User: The target is an HTH merR-type domain-containing protein from Actinomycetes: MTGESPVDPERGVYGISVAADLVGMGIQNLRLYEARGLLDPDRTEGGTRRYSANDLDRLRRIGTLLDAGLNLAGIAMVLQLEGRIVELEANR

The starting nanobody is: QVQLQESGGGLVQAGGSLRLSCTTSGFTVSEKGMSWFRQAPGEEREFVGAINGLGGSTDYADSVKGRFTISRDNAKNTFYLQMNSLKTEDTAVYYCAKMKSVYDMRRPSGARYWGQGTQVTVSS

Backbone model:
């Protein structure tokens, strides 16, 4: 159609079943990570979850950290520290 | 329905203290992270501090570190920002925000929901 820029990576486009398939996780795990505050997907007006491209990357990172043996509290700490590092480096 | 409401702002002399409250509904604060931001007139929203819901670890902007403390009260579904040793440079509208992920807690673009803001004015 247009030569427009890539889709907004924060826009929620994927339903929970598609997101789960794309990241190789069970649907119940996605709900658990949301409930534990690791991520908060978009919702439609009807309340249906919509995951963004960035949400999928966050889920893949969670999976990597689980495979490394961290529990969810440790994962939250690592993700927060990684985000802090990115922002501090961007301010140089 | 997620709602955030800040309160506790006002006029205070330099060197003074204020405690801001962010009362929440539509989610449980015990495992959720949130951030405080502030915005002075003509400026972009600036990160102040954040608290991670899991484990409760905190992160602060260098400009407020040692002077501001974030805490939460799970029974009241409320986050607090204790501001001590206030300076005229701390004058701003203060916002609490529920963040999209623990990764994005320092960026305004990382906020899912914003409160309405509360004015803090520090006079010399």
């Amino acid at each position: 159609m247009t030569g427009e820029s890539p889709v907004d990576p924060e826009r929620g486009v994927y339903g929970i079943s598609v997101a789960a398939d794309l990241v190789g996780m069970g649907i119940q795990n996605l709900r658990l990570y949301e409930a534990r505050g690791l991520l908060d997907p978009d919702r439609t007006e009807g309340g249906t979850r919509r995951y963004s491209a960035n949400d999928l990357d966050r889920l893949r990172r969670i999976g990597t950290l689980l495979d490394a043996g961290l529990n969810l509290a440790g994962i939250a700490m690592v993700l927060q520290l990684e985000g802090r590092i990115v922002e501090l480096e961007a301010n140089r | 329905q997620v709602q955030l409401q800040e309160s506790g702002g006002g006029l205070v002399q330099a060197g003074g203290s204020l405690r801001l409250s962010c009362t929440t509904s539509g989610f449980t604060v015990s495992e959720k992270g949130m951030s405080w931001f502030r915005q002075a007139p003509g400026e972009e929203r600036e990160f102040v501090g954040a608290i991670n819901g899991l484990g409760g670890s905190t992160d602060y902007a260098d400009s407020v570190k040692g002077r501001f403390t974030i805490s939460r009260d799970n029974a009241k579904n409320t986050f607090y920002l204790q501001m001590n040793s206030l300076k005229t440079e701390d004058t701003a509208v203060y916002y609490c925000a529920k963040m999209k992920s623990v990764y994005d807690m320092r960026r305004p673009s990382g906020a899912r929901y914003w409160g309405q803001g509360t004015q803090v004015t520090v006079s010399s």

Where do they meet?

Advisor: The site is mostly helical, covering the target's Glu34 to Arg36, Arg58 and the stretch from Leu72 to Glu87. It also includes Glu10 and a loop running from Gly37 toward Asp42. Numbering is sequential along each chain, without an antibody scheme. All structures and binding effects here are model predictions, so experiments might show something different.

User: What do V102I and Y103L do together in CDR3?

Advisor: Predicted affinity is lower than for the starting design. There, the binder's Val102 rests against target Ala76 and Leu79, and its Tyr103 against Glu82 and Gly83. The variant has no reliable pose, and neither mutation can be blamed individually.

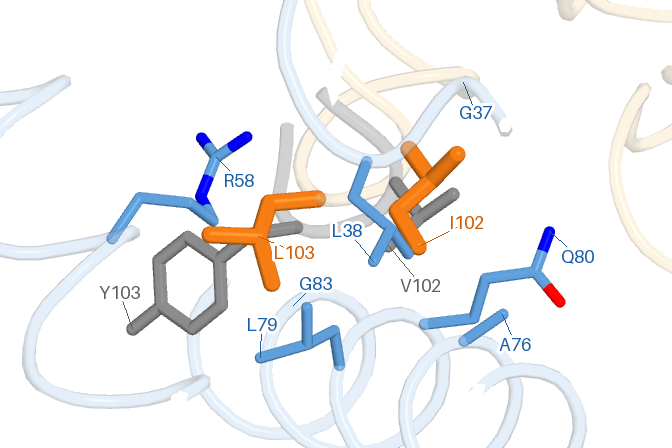
V102I and Y103L near target Ala76, Leu79 and Gly83, with old side chains gray, new ones orange and target residues blue. Dashes in these pictures mark polar contacts in a single prediction; the text goes by what most predictions agree on, which may be fewer bonds.

User: What about R107S, further along that loop?

Advisor: It is expected to hurt. The binder's Arg107 forms a salt bridge with target Glu87. The variant cannot be placed with confidence, but a short, neutral serine presumably gives up that pairing.

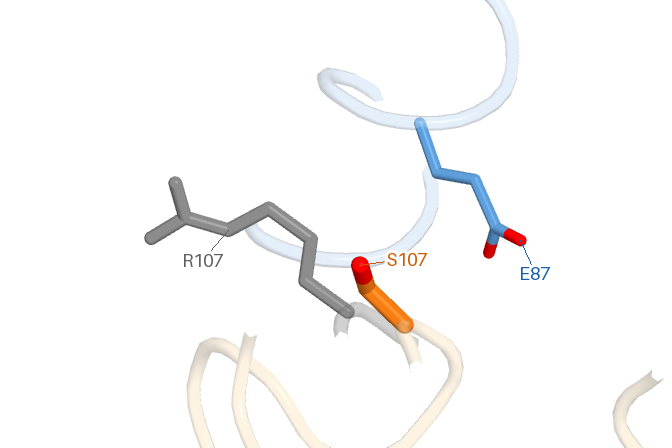
R107S beside target Glu87.

User: And N52Y in CDR2?

Advisor: Computed binding goes down. The binder's Asn52 hydrogen-bonds to target Gln80 and the backbone of Ala76. Tyrosine may be too bulky for this spot, although its placement is uncertain.

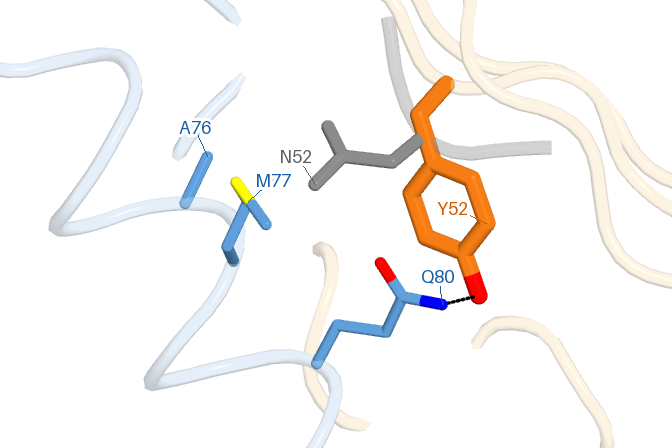
N52Y with target Ala76, Met77 and Gln80.

User: How does K100Y in CDR3 fare?

Advisor: The modelled interface deteriorates, so the starting design stays ahead. The binder's Lys100 shares a backbone-to-backbone hydrogen bond with target Asp40. Tyrosine could in principle make that bond too, and without a dependable pose the loss is unexplained.

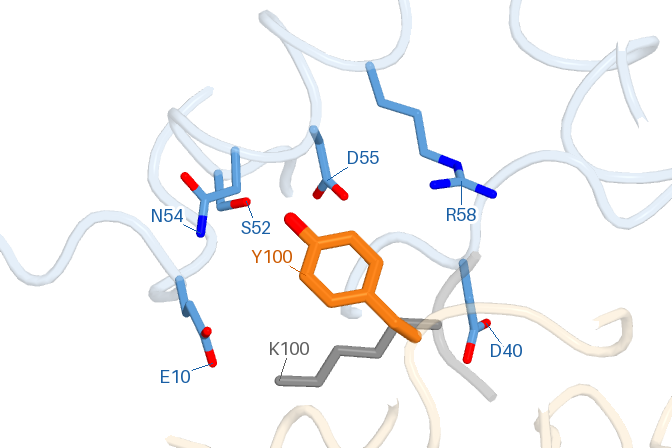
K100Y near target Glu10, Asp40 and Arg58.

User: What happens with R106Y in the same loop?

Advisor: Predicted affinity is much higher, making this the best design so far. The binder's Arg106 touches target Arg84 and Glu87, bringing two positive charges close together. Tyr106 still touches both, also lies against Gln80 and Gly83, and hydrogen-bonds to Gln80. Elsewhere, binder Val102 gains a backbone hydrogen bond with target Gly37. The neutral ring probably relieves repulsion while covering more of the helix.

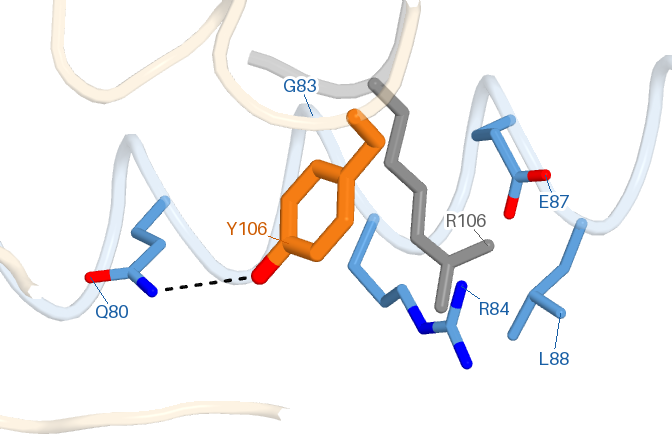
R106Y with target Gln80, Gly83, Arg84 and Glu87.

User: With Tyr106 carried forward, what does Y103K do?

Advisor: Computed binding drops. The binder's Tyr103 contacts target Arg58, Glu82 and Gly83, whereas Lys103 touches Leu79 and forms a salt bridge with Glu82. Neighbouring Val102 loses its contacts with target Gly37 and Ala76. The new charge pair apparently cannot make up for the ring's fit.

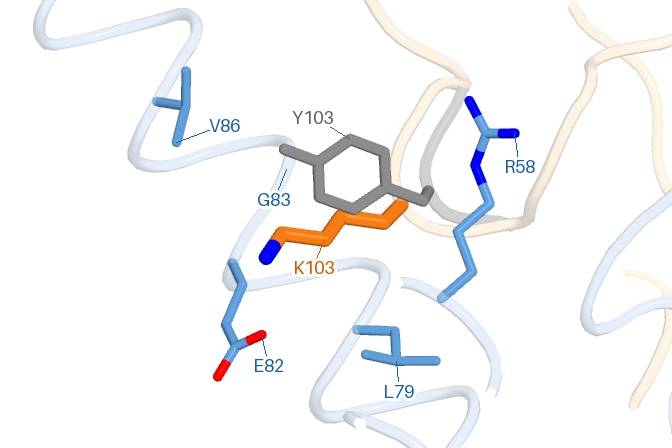
Y103K among target Arg58, Leu79, Glu82 and Gly83.

User: How about S57G in CDR2 together with Y106R?

Advisor: The modelled interface deteriorates sharply. Binder position 57 only grazes the target as either serine or glycine. Arg106 loses the tyrosine's hydrogen bond to target Gln80 and again puts a positive charge near Arg84. That reversal is the likely main cause, given the result for R106Y alone, but S57G may contribute.

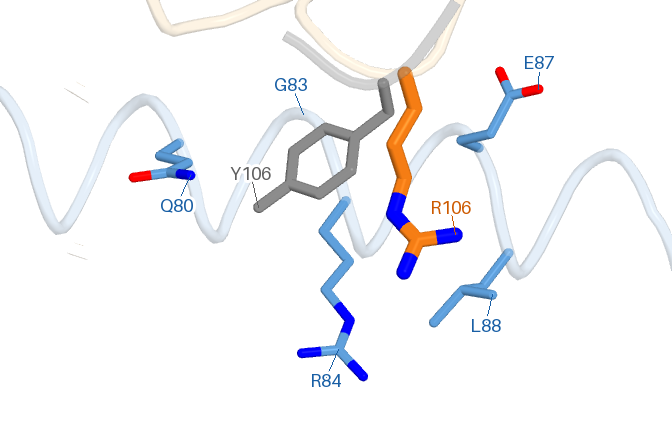
Y106R near target Gln80, Arg84 and Glu87.

User: What does D59V in CDR2 change?

Advisor: Predicted affinity is lower. The binder's Asp59 forms a salt bridge with target Arg84, while valine merely rests against Gln80 and Arg84. Opposite charge seems to suit this polar patch better than a hydrophobic contact does.

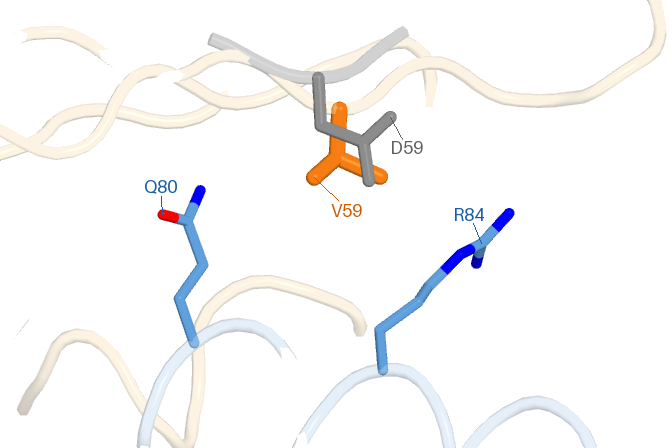
D59V beside target Gln80 and Arg84.

User: And S101Y with Y106Q, both in CDR3?

Advisor: The pair is expected to hurt badly. In the best design so far, Ser101 touches target Leu39 and hydrogen-bonds to Arg58, while the binder's Tyr106 lies along the helix. The variant lacks a trustworthy pose. Crowding at 101 and loss of the ring at 106 are both plausible, and their effects cannot be separated.

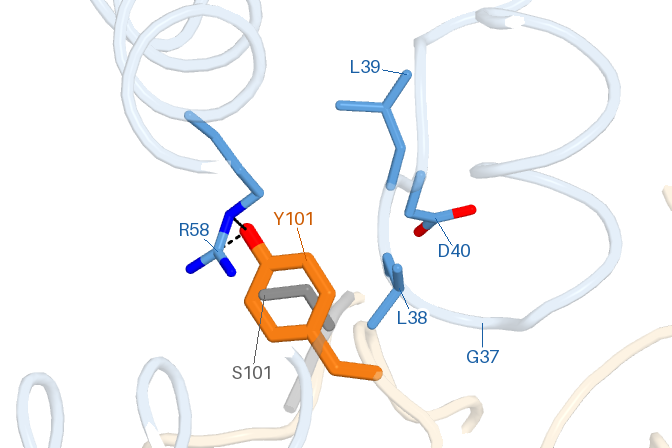
S101Y near target Leu39, Asp40 and Arg58.

User: What about Y106D alone?

Advisor: Computed binding goes down steeply. Aspartate might seem a good partner for target Arg84, but Glu87 is also close, and such a short side chain could hardly reproduce the tyrosine's contacts from Gln80 to Glu87. The pose is uncertain, yet the result suggests that removing the positive charge at binder position 106 is not enough.

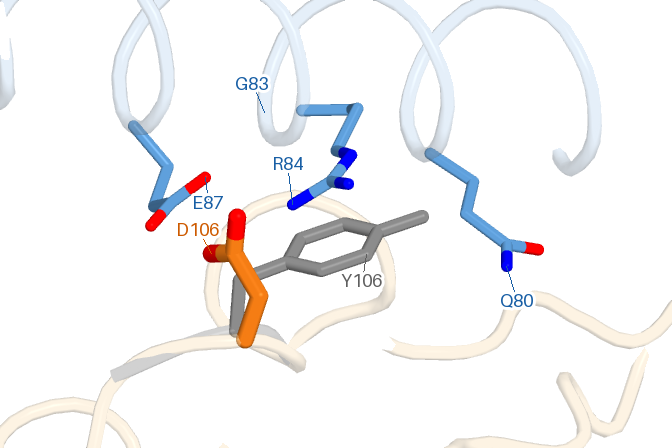
Y106D laid onto the earlier design's pose, with target Gln80, Gly83, Arg84 and Glu87.

User: How does L54A in CDR2 combine with Y106R?

Advisor: Predicted affinity is far lower. The binder's Leu54 nestles among target Arg36, Leu72, Ala73 and Ala76, a largely hydrophobic patch that alanine would probably fill poorly. The design also gives up Tyr106 and has no reliable pose, so the cost of L54A itself is unknown.

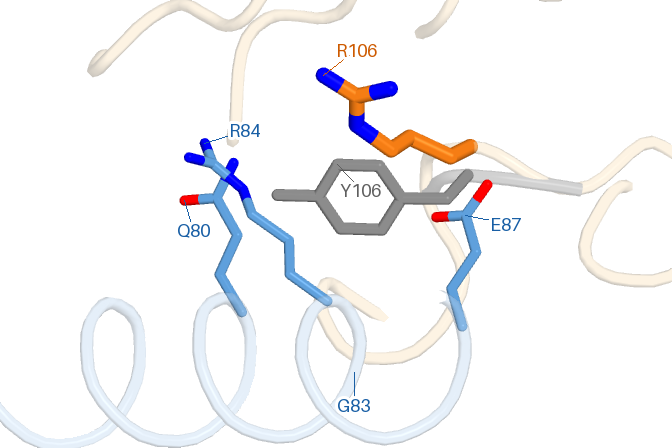
Y106R with target Gln80, Gly83, Arg84 and Glu87.

User: What does R112Y do, late in CDR3?

Advisor: It is expected to hurt. The binder's Arg112 makes a salt bridge with target Asp40 and hydrogen-bonds to its backbone. Tyrosine bonds to the backbones of Asp40 and Asp42 but loses the salt bridge, suggesting that charge matters beside these acidic residues.

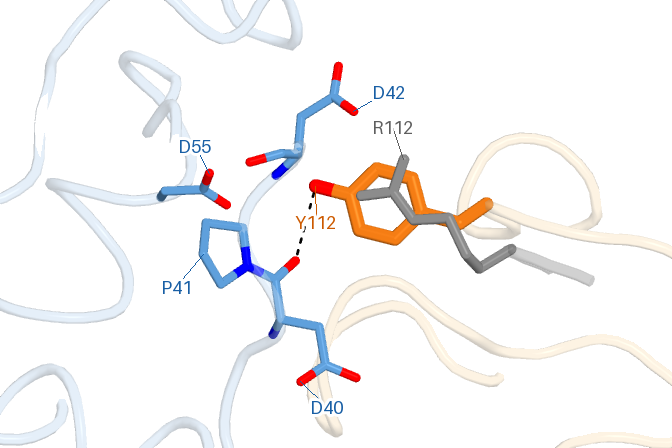
R112Y near target Asp40, Pro41 and Asp42.

User: And G53V in CDR2?

Advisor: The modelled interface improves, and Val53 joins Tyr106 in the best design so far. Neither glycine nor valine makes a consistent contact with the target, so contacts do not explain the gain. Valine might restrict the loop's flexibility between the binder's Asn52 and Leu54.

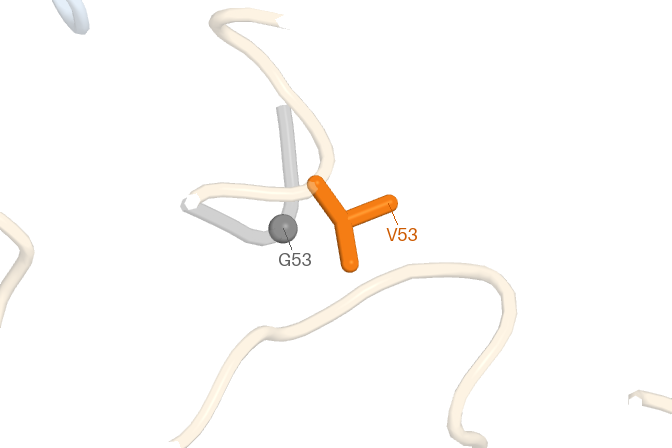
G53V, with no target residue close enough to be drawn.

User: What about N52S next door?

Advisor: Computed binding is about the same, and Asn52 is kept. Serine preserves the hydrogen bond to target Gln80 but loses the one to the Ala76 backbone, while binder Tyr103 gains contact with target Leu79. Taken with N52Y, this suggests that the position suits a small polar side chain.

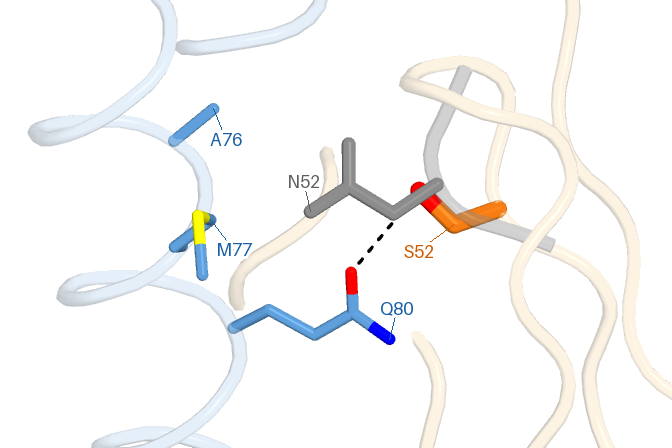
N52S with target Ala76, Met77 and Gln80.

User: What happens with G33P in CDR1 and V102P in CDR3?

Advisor: Computed binding goes up strongly, and both prolines enter the best design so far. The binder's Gly33 has no lasting contact, whereas Pro33 sits against target Gly37. Pro102 gives up valine's backbone hydrogen bond to target Gly37, but keeps its contacts with Ala76 and Leu79 and adds Leu38 and Gln80. Binder Lys98 also gains a salt bridge with target Asp40, and binder Lys32 a hydrogen bond to the Glu34 backbone. The prolines may hold both loops in a fitting shape, though neither can be credited alone.

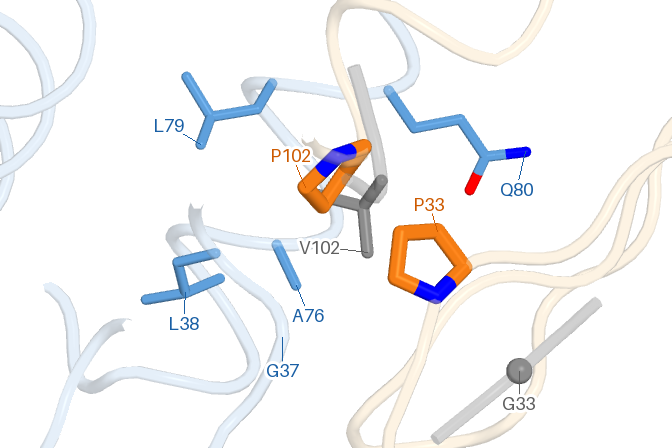
G33P and V102P with target Gly37, Leu38, Ala76, Leu79 and Gln80.

User: How do V53F and S101A fare on that background?

Advisor: Predicted affinity is lower. The binder's Val53 only brushes the target, and Phe53 finds no stable contact. Position 101 skims target Gly37 to Leu39 and Arg58 as either serine or alanine. Elsewhere, binder Asn52 loses its packing against target Ala76 and Gln80, although binder Glu31 gains a salt bridge with Arg36. The loops may shift, but which mutation is responsible is unclear.

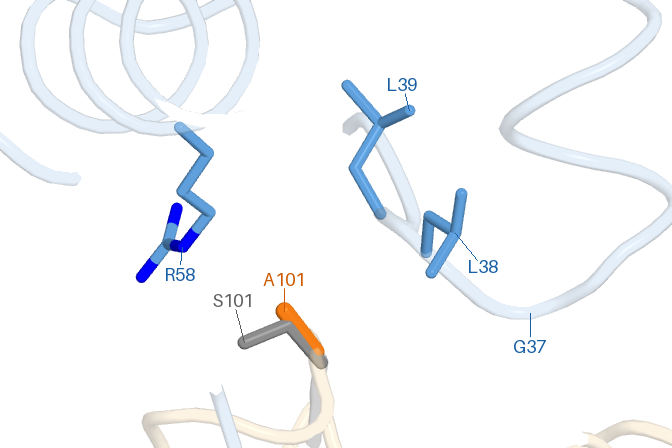
S101A near target Gly37, Leu38, Leu39 and Arg58.

User: And R112K?

Advisor: The modelled interface fares about equally well, so Arg112 stays. Lysine keeps the hydrogen bond to the target's Asp40 backbone, and the salt bridge moves from Asp40 to Asp42. Alongside R112Y, this suggests that positive charge matters more here than which residue supplies it.

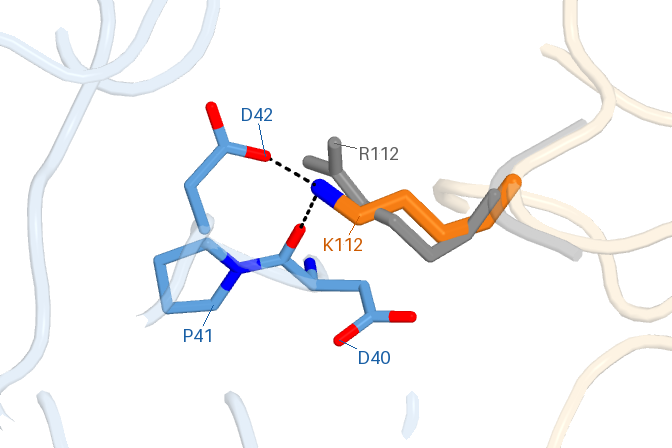
R112K beside target Asp40, Pro41 and Asp42.

User: Which design comes out best overall?

Advisor: The one carrying G33P, G53V, V102P and R106Y, whose predicted affinity is far higher than the starting design's and whose interface is modelled with confidence.

Its sequence is: QVQLQESGGGLVQAGGSLRLSCTTSGFTVSEKPMSWFRQAPGEEREFVGAINVLGGSTDYADSVKGRFTISRDNAKNTFYLQMNSLKTEDTAVYYCAKMKSPYDMYRPSGARYWGQGTQVTVSS

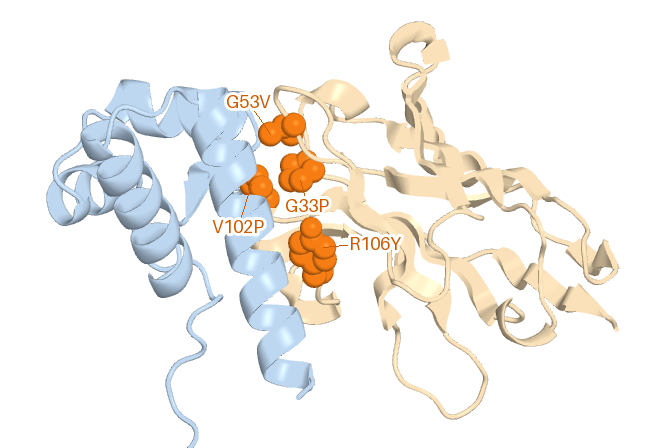
The whole final complex, with the target pale blue, the binder pale orange and side chains that differ from the start as orange spheres.

User: So what does this target want from a binder?

Advisor: The predictions favor a CDR3 that covers the target helix from Ala76 to Glu87 with rings. The clearest case is the binder's Tyr106, which also hydrogen-bonds to target Gln80. Binder Tyr103 and Pro102 lie alongside it, the latter favored as a pair with Pro33 in CDR1. In CDR2, the predictions favor a small polar residue at 52 and valine over glycine at 53. Leu54 covers a hydrophobic patch, though its contribution is never isolated.

Around that core, they favor complementary charges: binder Asp59 facing target Arg84, binder Arg107 facing Glu87, and arginine or lysine at 112 facing Asp40 and Asp42, supported by the binder's Lys98.

They disfavor removing the charges at binder positions 59, 107 and 112, placing tyrosine at 52 or 100, and trading the tyrosines for lysine at 103 or for arginine or aspartate at 106, even where an opposite charge lies nearby.